# Minibinder variants against Streptomyces thymidylate kinase

Target, thymidylate kinase from Streptomyces: MNLDHAVTQHRTLIVEGCDGVGRDALLAGLARRHGYTVTRASRDLPHVDPVRPYRELLQQDGALAVDAGLVGELVYGPLRRGHSRVTWIQAFDFAEAVAERHGAFVHVTAPVHVLEDRLAARGASAAALAEIDAAVTGYDHAFSTLAEHAPVLTVEERPVSGGGPDPDPDHGEAAPEPPVASFARPFPRIRSPCRSPSRAELTGTGPKLVPHASHPHGRRLAL

Starting binder: MTKEERLRELERQFNAVYKVLEEAEDRYFASPSGSEARRKQREFMRLYYDRLEEIHRQYMELQ

Structure prediction before any mutation:
């Protein structure tokens, strides 16, 4: 199954991938060739119910493609802050809402060496380069888990000679402001030094975000 | 109990329940996909998350 076939089956696509993958080209193609409305989800998560902006996006009619960061918070939150602002039960609820409207997640992947080359060419810090393996592992774990709750389509990107436009894989990209009614104060969060799964998984050595993987894989698409 | 004391107690309760939620997440991922154990842990995660939302609601009512 290729992406063109998948779009005939899913009017809602939630697109995510780790830093360095080419999401912009994929989203532009969905808009141009398949008539999707592309919406960028805010990375300024509300302190209360950080998944609410994502649920609100699902109220839109028509073909919707979301440039999302929900899985990104589950992966990069622990790596960069020691915790995620999104819980797994919230992620499962969102995935089931996507499935209920016959949507799918699109996990955009690329080989690690491609990600390393792109991020280094963009001047990524040594810390950002050092986290690539953990981020890739974290996204694989997260989407393997979410595949139990919603369709997940894996799209592997391959580099091409001649350097096309680089993707903009930023968790902090500016997006529509959340509603003003968002709480101004942070949700009283646990001051835990690290978030599950285990302390060893927070040390940044190897794949630390998947203590025990169950592998009911979503479908894998080749481009 | 003063407003400040009640807020501090709610924060303490929140942190305690959040830790129990994280422990349930650990057991969830340690369990095989599709197992009864994994389903049970998901039920606990739901229960603990609902408790966190209630504690947070009470906290915001006092602000």

All structures and binding effects described here were computed, and none was measured experimentally.

## R38S

The R38S mutant, in the binder's second helix, was predicted to bind worse than the starting baseline. Arginine had formed a salt bridge with target E148, whereas the short, neutral serine found no lasting partner. Losing that charge pair probably accounted for the drop in this background.

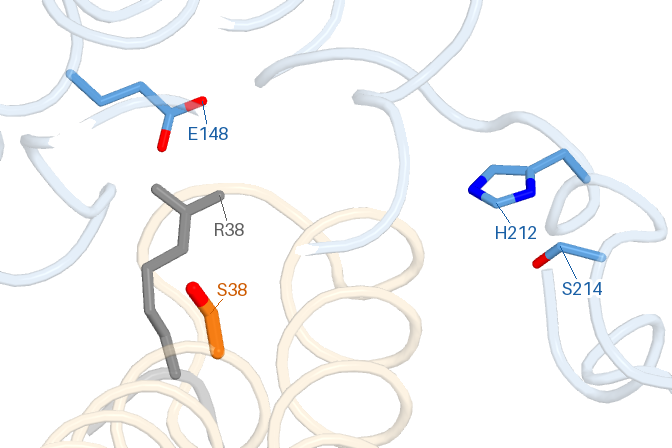
R38S near target E148, with the old side chain in gray, the new one in orange and target residues in blue. Dashes in these pictures mark polar contacts in a single prediction; a bond that most other predictions lack is treated as absent in the text.

## E22N, M45T and H56F

Combining E22N in helix 1 with M45T and H56F in helix 2 brought a large predicted loss. In the baseline, binder E22 lay against target R195, M45 grazed target W88, I89 and F92, and H56 rested on target V48, F183 and F187. The mutant could not be placed reliably on the target, so neither its contacts nor the responsible edit could be identified.

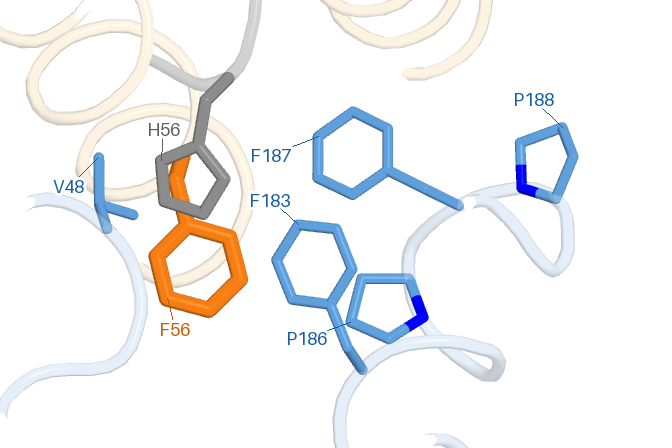
H56F with target V48, F183 and F187.

## Y49S

Y49S, in helix 2, outperformed the baseline in silico and was carried forward. Tyrosine had leaned on target I89 and Q90 and hydrogen-bonded to the latter; serine instead touched and hydrogen-bonded to target T87.

The binder also repositioned: its E53 gained a hydrogen bond to target Q90, its E11 reached target F187, and its H56 traded target V48 for H47. A small hydroxyl side chain may have let the helix settle more favorably beside target T87.

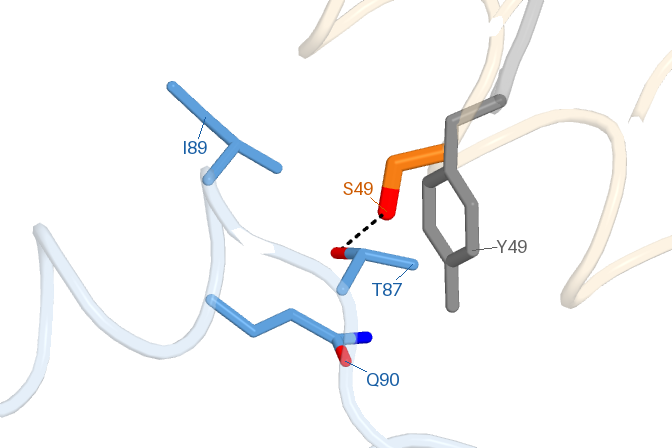
Y49S with target T87, I89 and Q90.

## F29Q and E53K

With F29Q in helix 1 and E53K in helix 2, the design was predicted to bind far worse. Binder F29 had packed against target W88, H141 and T145. Glutamine kept the last two and hydrogen-bonded to T145, but let go of the tryptophan. E53K removed a negative charge near target D49, yet also gave up the hydrogen bond to target Q90. Either loss could have contributed.

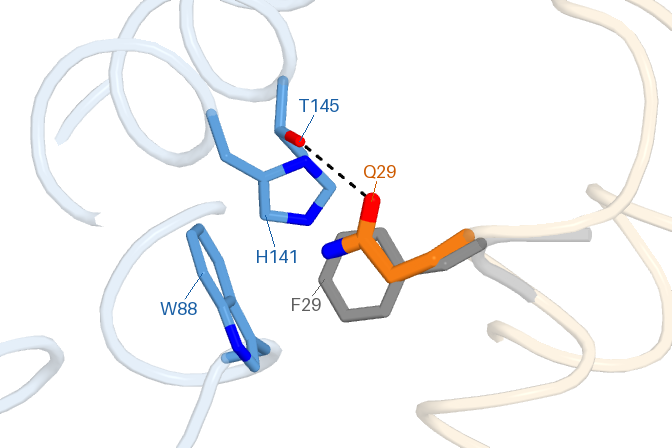
F29Q with target W88, H141 and T145, the old binder overlaid on the new pose.

## F29M

On its own, F29M underperformed in silico. Methionine still met target W88 and T145 but no longer H141, and a new contact between binder M45 and target F92 did not compensate. In this pose, the flat ring may have covered the patch better than a flexible chain.

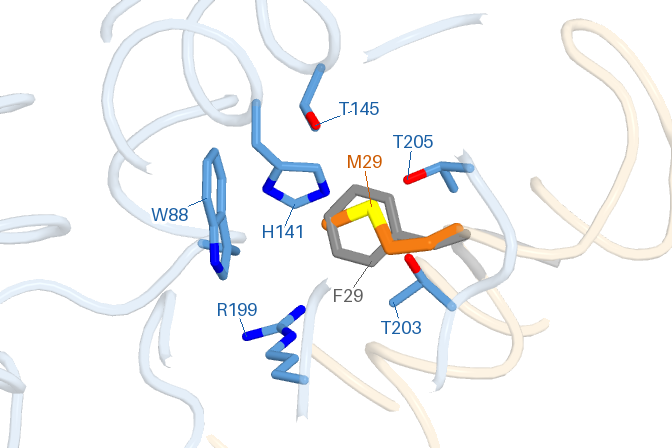
F29M with target W88, H141 and T145, the old binder overlaid on the new pose.

## R8E and E53D

R8E in helix 1 together with E53D in helix 2 gave a predicted gain, and both joined Y49S in the baseline. Binder position 8 had no persistent target contact before or after. At position 53, glutamate had sat near the like charge of target D49; the shorter aspartate kept the hydrogen bond to target Q90 and added packing against target V48. A closer fit with less repulsion was a plausible cause, although neither edit was tested alone.

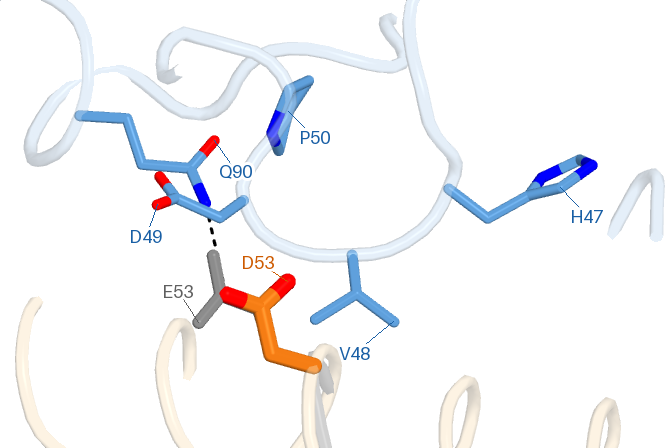
E53D with target V48, D49 and Q90, the old binder overlaid on the new pose.

## E11V, R38N and S49Y

The mutant carrying E11V in helix 1 and R38N and S49Y in helix 2 underperformed badly in silico. Valine dropped the contact that binder E11 had made with target L221, and asparagine lost the salt bridge to target E148. The restored tyrosine still touched target T87 but hydrogen-bonded to Q90 instead. The result agreed with the earlier preference for serine, though the three effects could not be separated.

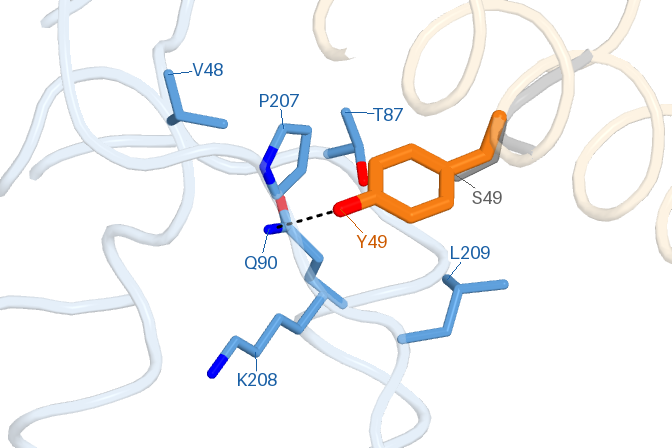
S49Y with target V48, T87 and Q90, the old binder overlaid on the new pose.

## E11D and F29R

Two helix 1 edits, E11D and F29R, left predicted binding about the same and were not kept. Aspartate exchanged target L221 for glancing contacts with target P188 and R189. Arginine held target H141 and T145 but not W88. Meanwhile, binder M45 settled against target W88 and F92, and binder Y28 hydrogen-bonded to target H149, perhaps making up for the missing ring.

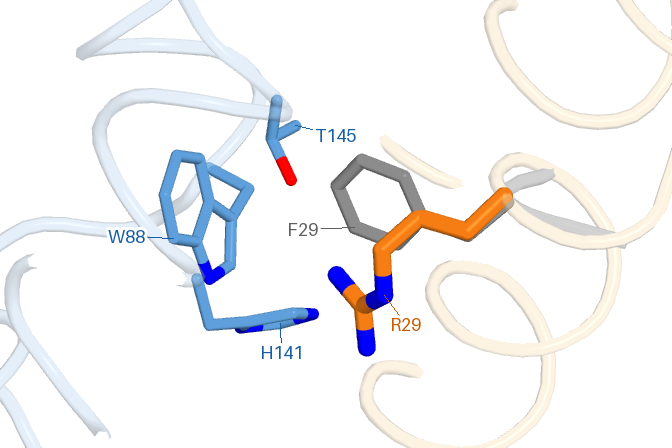
F29R with target W88, H141 and T145, the old binder overlaid on the new pose.

## E25N and D53Y

A large predicted loss followed from E25N in helix 1 and D53Y in helix 2. Binder E25 had lain against target W88, which the shorter asparagine hardly reached. Tyrosine spread over target V48, D49 and P50 and hydrogen-bonded to that loop's backbone at D49, but lost the bond to target Q90. The extra loop contact apparently could not offset what the pair gave up.

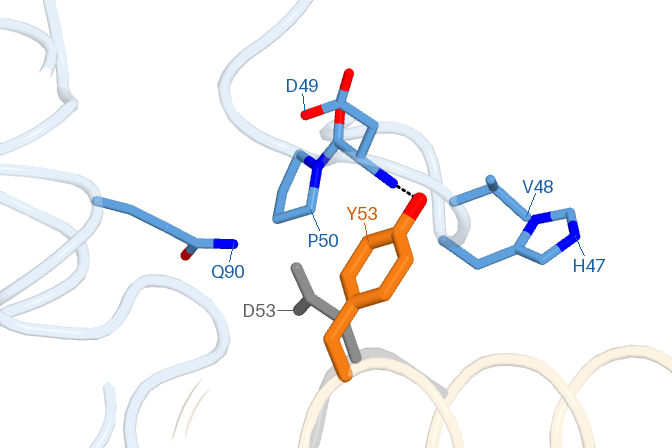
D53Y with target V48, D49, P50 and Q90, the old binder overlaid on the new pose.

## S49L

The single mutant S49L was predicted to bind much worse. Leucine, which has no hydroxyl, left target T87 for I89 and Q90. As the binder moved, its D53 lost the hydrogen bond to target Q90 and its H56 lost one to the backbone of target H47. New contacts, including a salt bridge from binder R42 to target D93, did not rescue it. Position 49 appeared to favor a small hydrogen-bonding group over hydrophobic bulk.

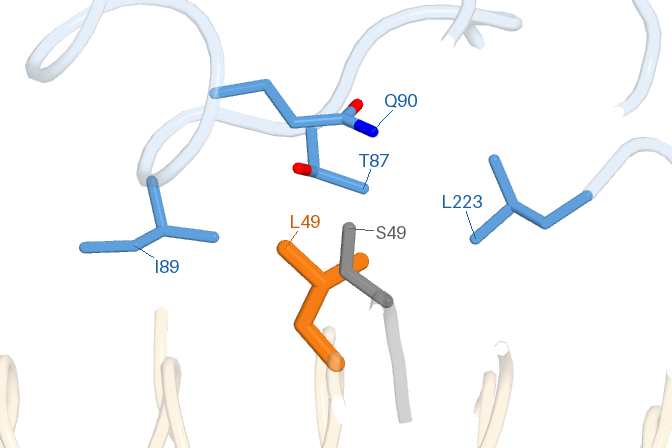
S49L with target T87, I89 and Q90.

## S33H, H56K and Y59A

S33H, in the loop between the helices, combined with H56K and Y59A in helix 2, outperformed the baseline in silico. All three were carried forward.

Where serine had only skimmed target E148, histidine packed against it and formed a hydrogen bond, and binder Y28 gained a bond to the same glutamate. Binder K56 preserved the packing and backbone hydrogen bond at target H47 while dropping target L223. Binder Y59 had lacked a stable contact, and alanine only brushed target P188. Fuller engagement of target E148 was a likely contributor, but no edit was isolated.

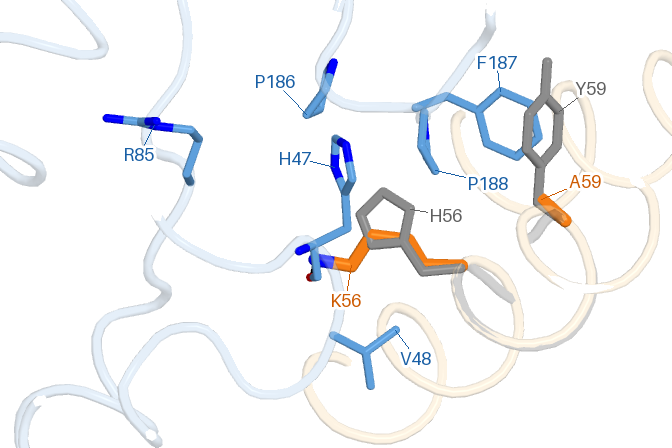
H56K and Y59A with target H47, V48 and P188, the old binder overlaid on the new pose.

## R38V and R57V

The helix 2 pair R38V and R57V performed on a par with the baseline in silico and was not adopted. Binder V57 rested on target V48 as arginine had. The salt bridge from position 38 to target E148 disappeared, along with binder Y28's hydrogen bond to it. New salt bridges from binder E4 and E11 to target R199 may have compensated, or binder H33 may have made R38 less necessary.

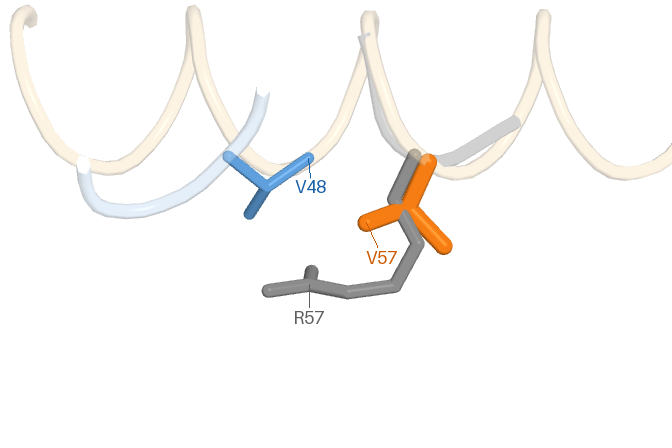
R57V with target V48, the old binder overlaid on the new pose.

## E4S and R38K

Neither a predicted gain nor a loss came from E4S in helix 1 with R38K, so the baseline stood. Binder position 4 had no regular partner in either form. Lysine kept the positive charge but scarcely reached target E148, and binder Y28 and H33 both lost their hydrogen bonds to it. The contacts did not explain why this was tolerated.

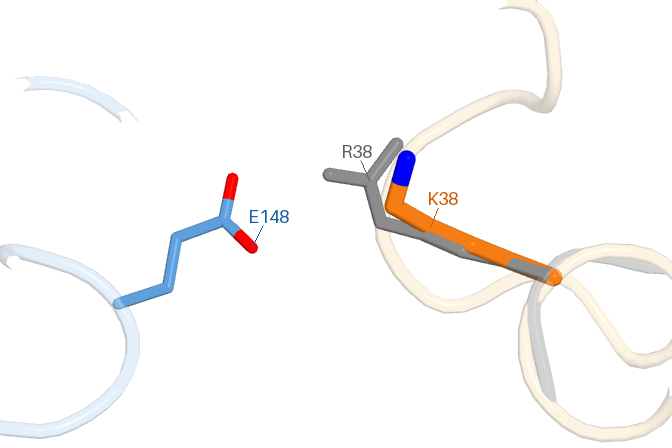
R38K with target E148, the old binder overlaid on the new pose.

## E11S

E11S was predicted to bind about as well as the baseline and was not retained. Glutamate had touched target F187 and paired with target R191, while serine made only fleeting contact with target R199 and L202. Binder E11 had changed partners from pose to pose, suggesting that it was a peripheral contact.

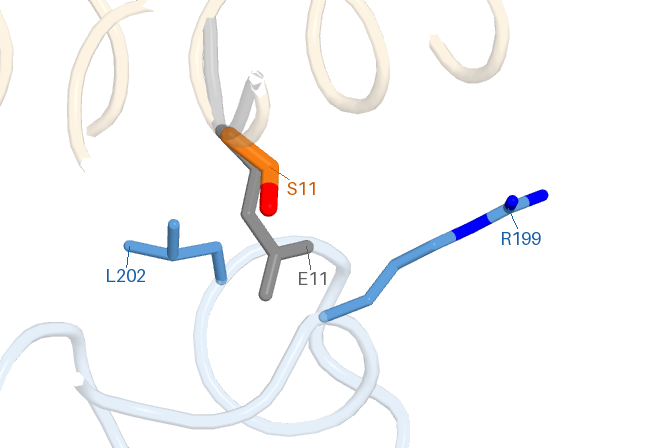
E11S with target R199 and L202, the old binder overlaid on the new pose.

## S49T

S49T roughly matched the baseline in silico, and serine stayed. Threonine preserved the hydrogen bond and packing at target T87 and, with its extra methyl group, also reached target I89 and Q90. Of the residues tried here, the two that fared best were both small and both hydrogen-bonded to target T87, which suggested that this mattered more than added packing.

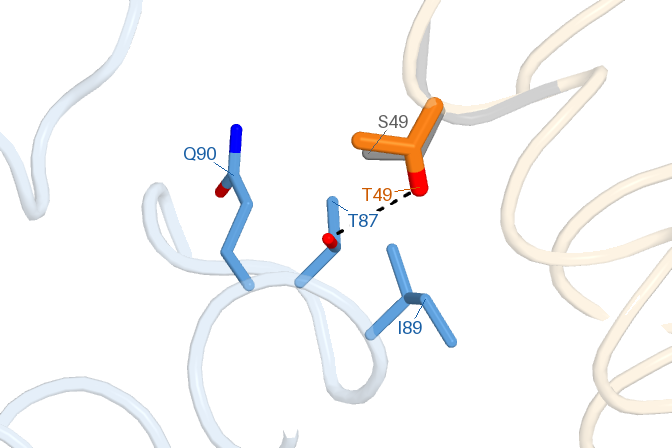
S49T with target T87, I89 and Q90, the old binder overlaid on the new pose.

## L10K and Y18A

Predicted binding was essentially unchanged by L10K and Y18A in helix 1, and neither was kept. Binder L10 had no consistent contact, and lysine only grazed target F187. Binder Y18 had lightly touched target H83 and S84, so trimming it to alanine probably removed little of value.

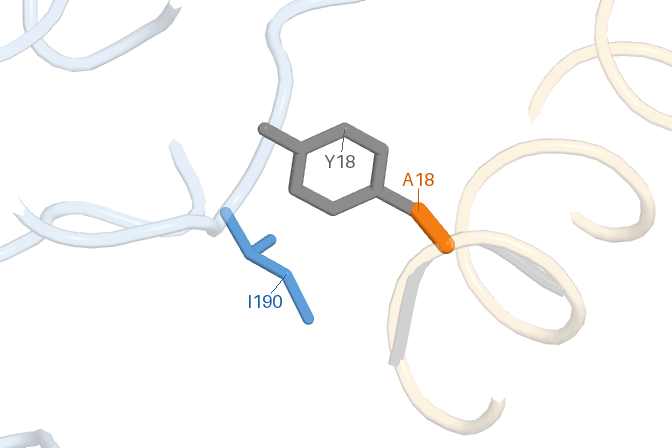
Y18A with target I190, the old binder overlaid on the new pose.

## F29M, R57Y and Q63L

Together, F29M, R57Y and the C-terminal Q63L came out about level in silico, leaving the baseline in place. Binder Y57 maintained the contact with target V48, and position 63 merely swapped a faint contact with target P188 for one with P186. Unlike in the single F29M mutant, methionine reached target H141 as well as W88 and T145. That fuller coverage might explain the tolerance, although the background and companion edits also differed.

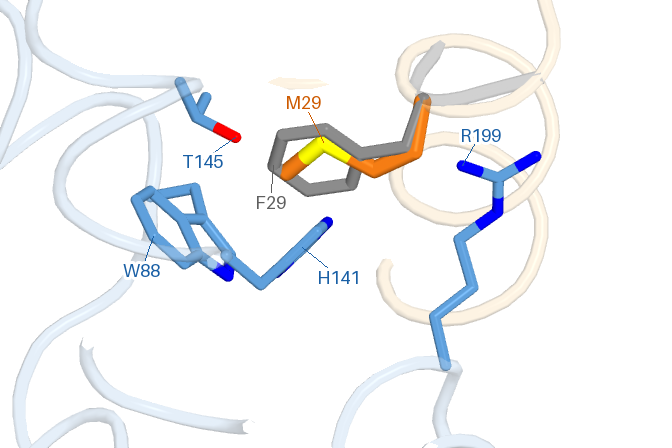
F29M with target W88, H141 and T145, the old binder overlaid on the new pose.

## L10E, E11L and Y18N

The helix 1 edits L10E, E11L and Y18N made no appreciable predicted difference and were set aside. Binder L11 lay against target R199 and L202, replacing glutamate's contacts with target F187 and R191. Binder E10 only skimmed target L202, and binder N18 did the same at target H83 and P197. These positions again seemed to accept varied chemistry.

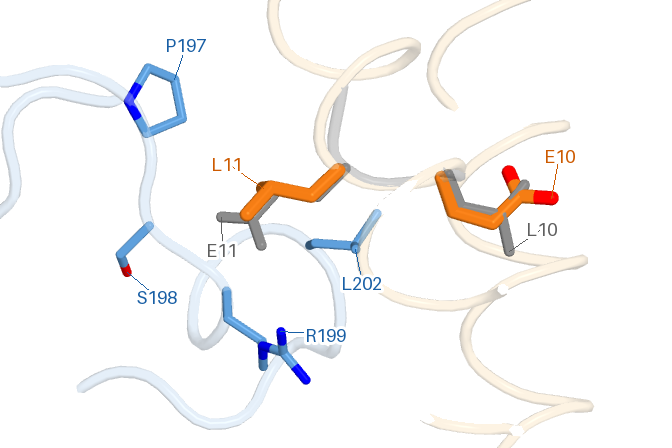
E11L and L10E with target P197, R199 and L202, the old binder overlaid on the new pose.

## Final design: R8E, S33H, Y49S, E53D, H56K and Y59A

The best design overall had a confidently modelled interface and was predicted to bind far better than the start.

Final binder: MTKEERLEELERQFNAVYKVLEEAEDRYFASPHGSEARRKQREFMRLYSDRLDEIKRQAMELQ

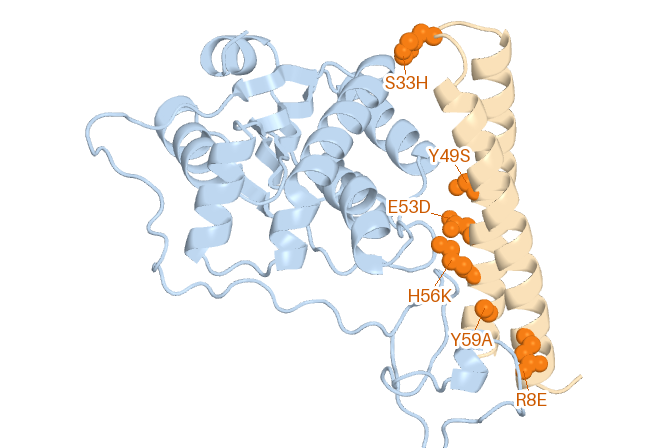
The final complex, with the target in pale blue, the binder in pale orange and side chains that differ from the start as orange spheres.

## What the predictions favored

The clearest preference was for serine or threonine at binder position 49, hydrogen-bonded to target T87. Nearby, the predictions favored aspartate at binder position 53, linking target Q90 with the loop at V48 and D49. Binder K56 and M60 rested on target H47, while binder position 57 could meet target V48 with arginine, valine or tyrosine.

Binder E25, Y28 and F29 covered target W88, F92, H141 and T145. Phenylalanine was the most dependable choice at position 29, although methionine and arginine were tolerated in some combinations. Target E148 was met by hydrogen-bond donors and a positive charge from binder Y28, H33 and R38, with the arginine appearing replaceable in later mutants. Binder R42 and R46 paired with target E96 and D93, respectively, and binder F14 lay on target F187, but these three were never varied. Binder positions 10, 11 and 18 were permissive.

The predictions argued against bulky leucine or tyrosine at binder position 49. Less certainly, because the edits came in pairs, they also disfavored lysine or tyrosine at 53, asparagine at 25 and glutamine at 29, each of which gave up a hold on target Q90 or W88.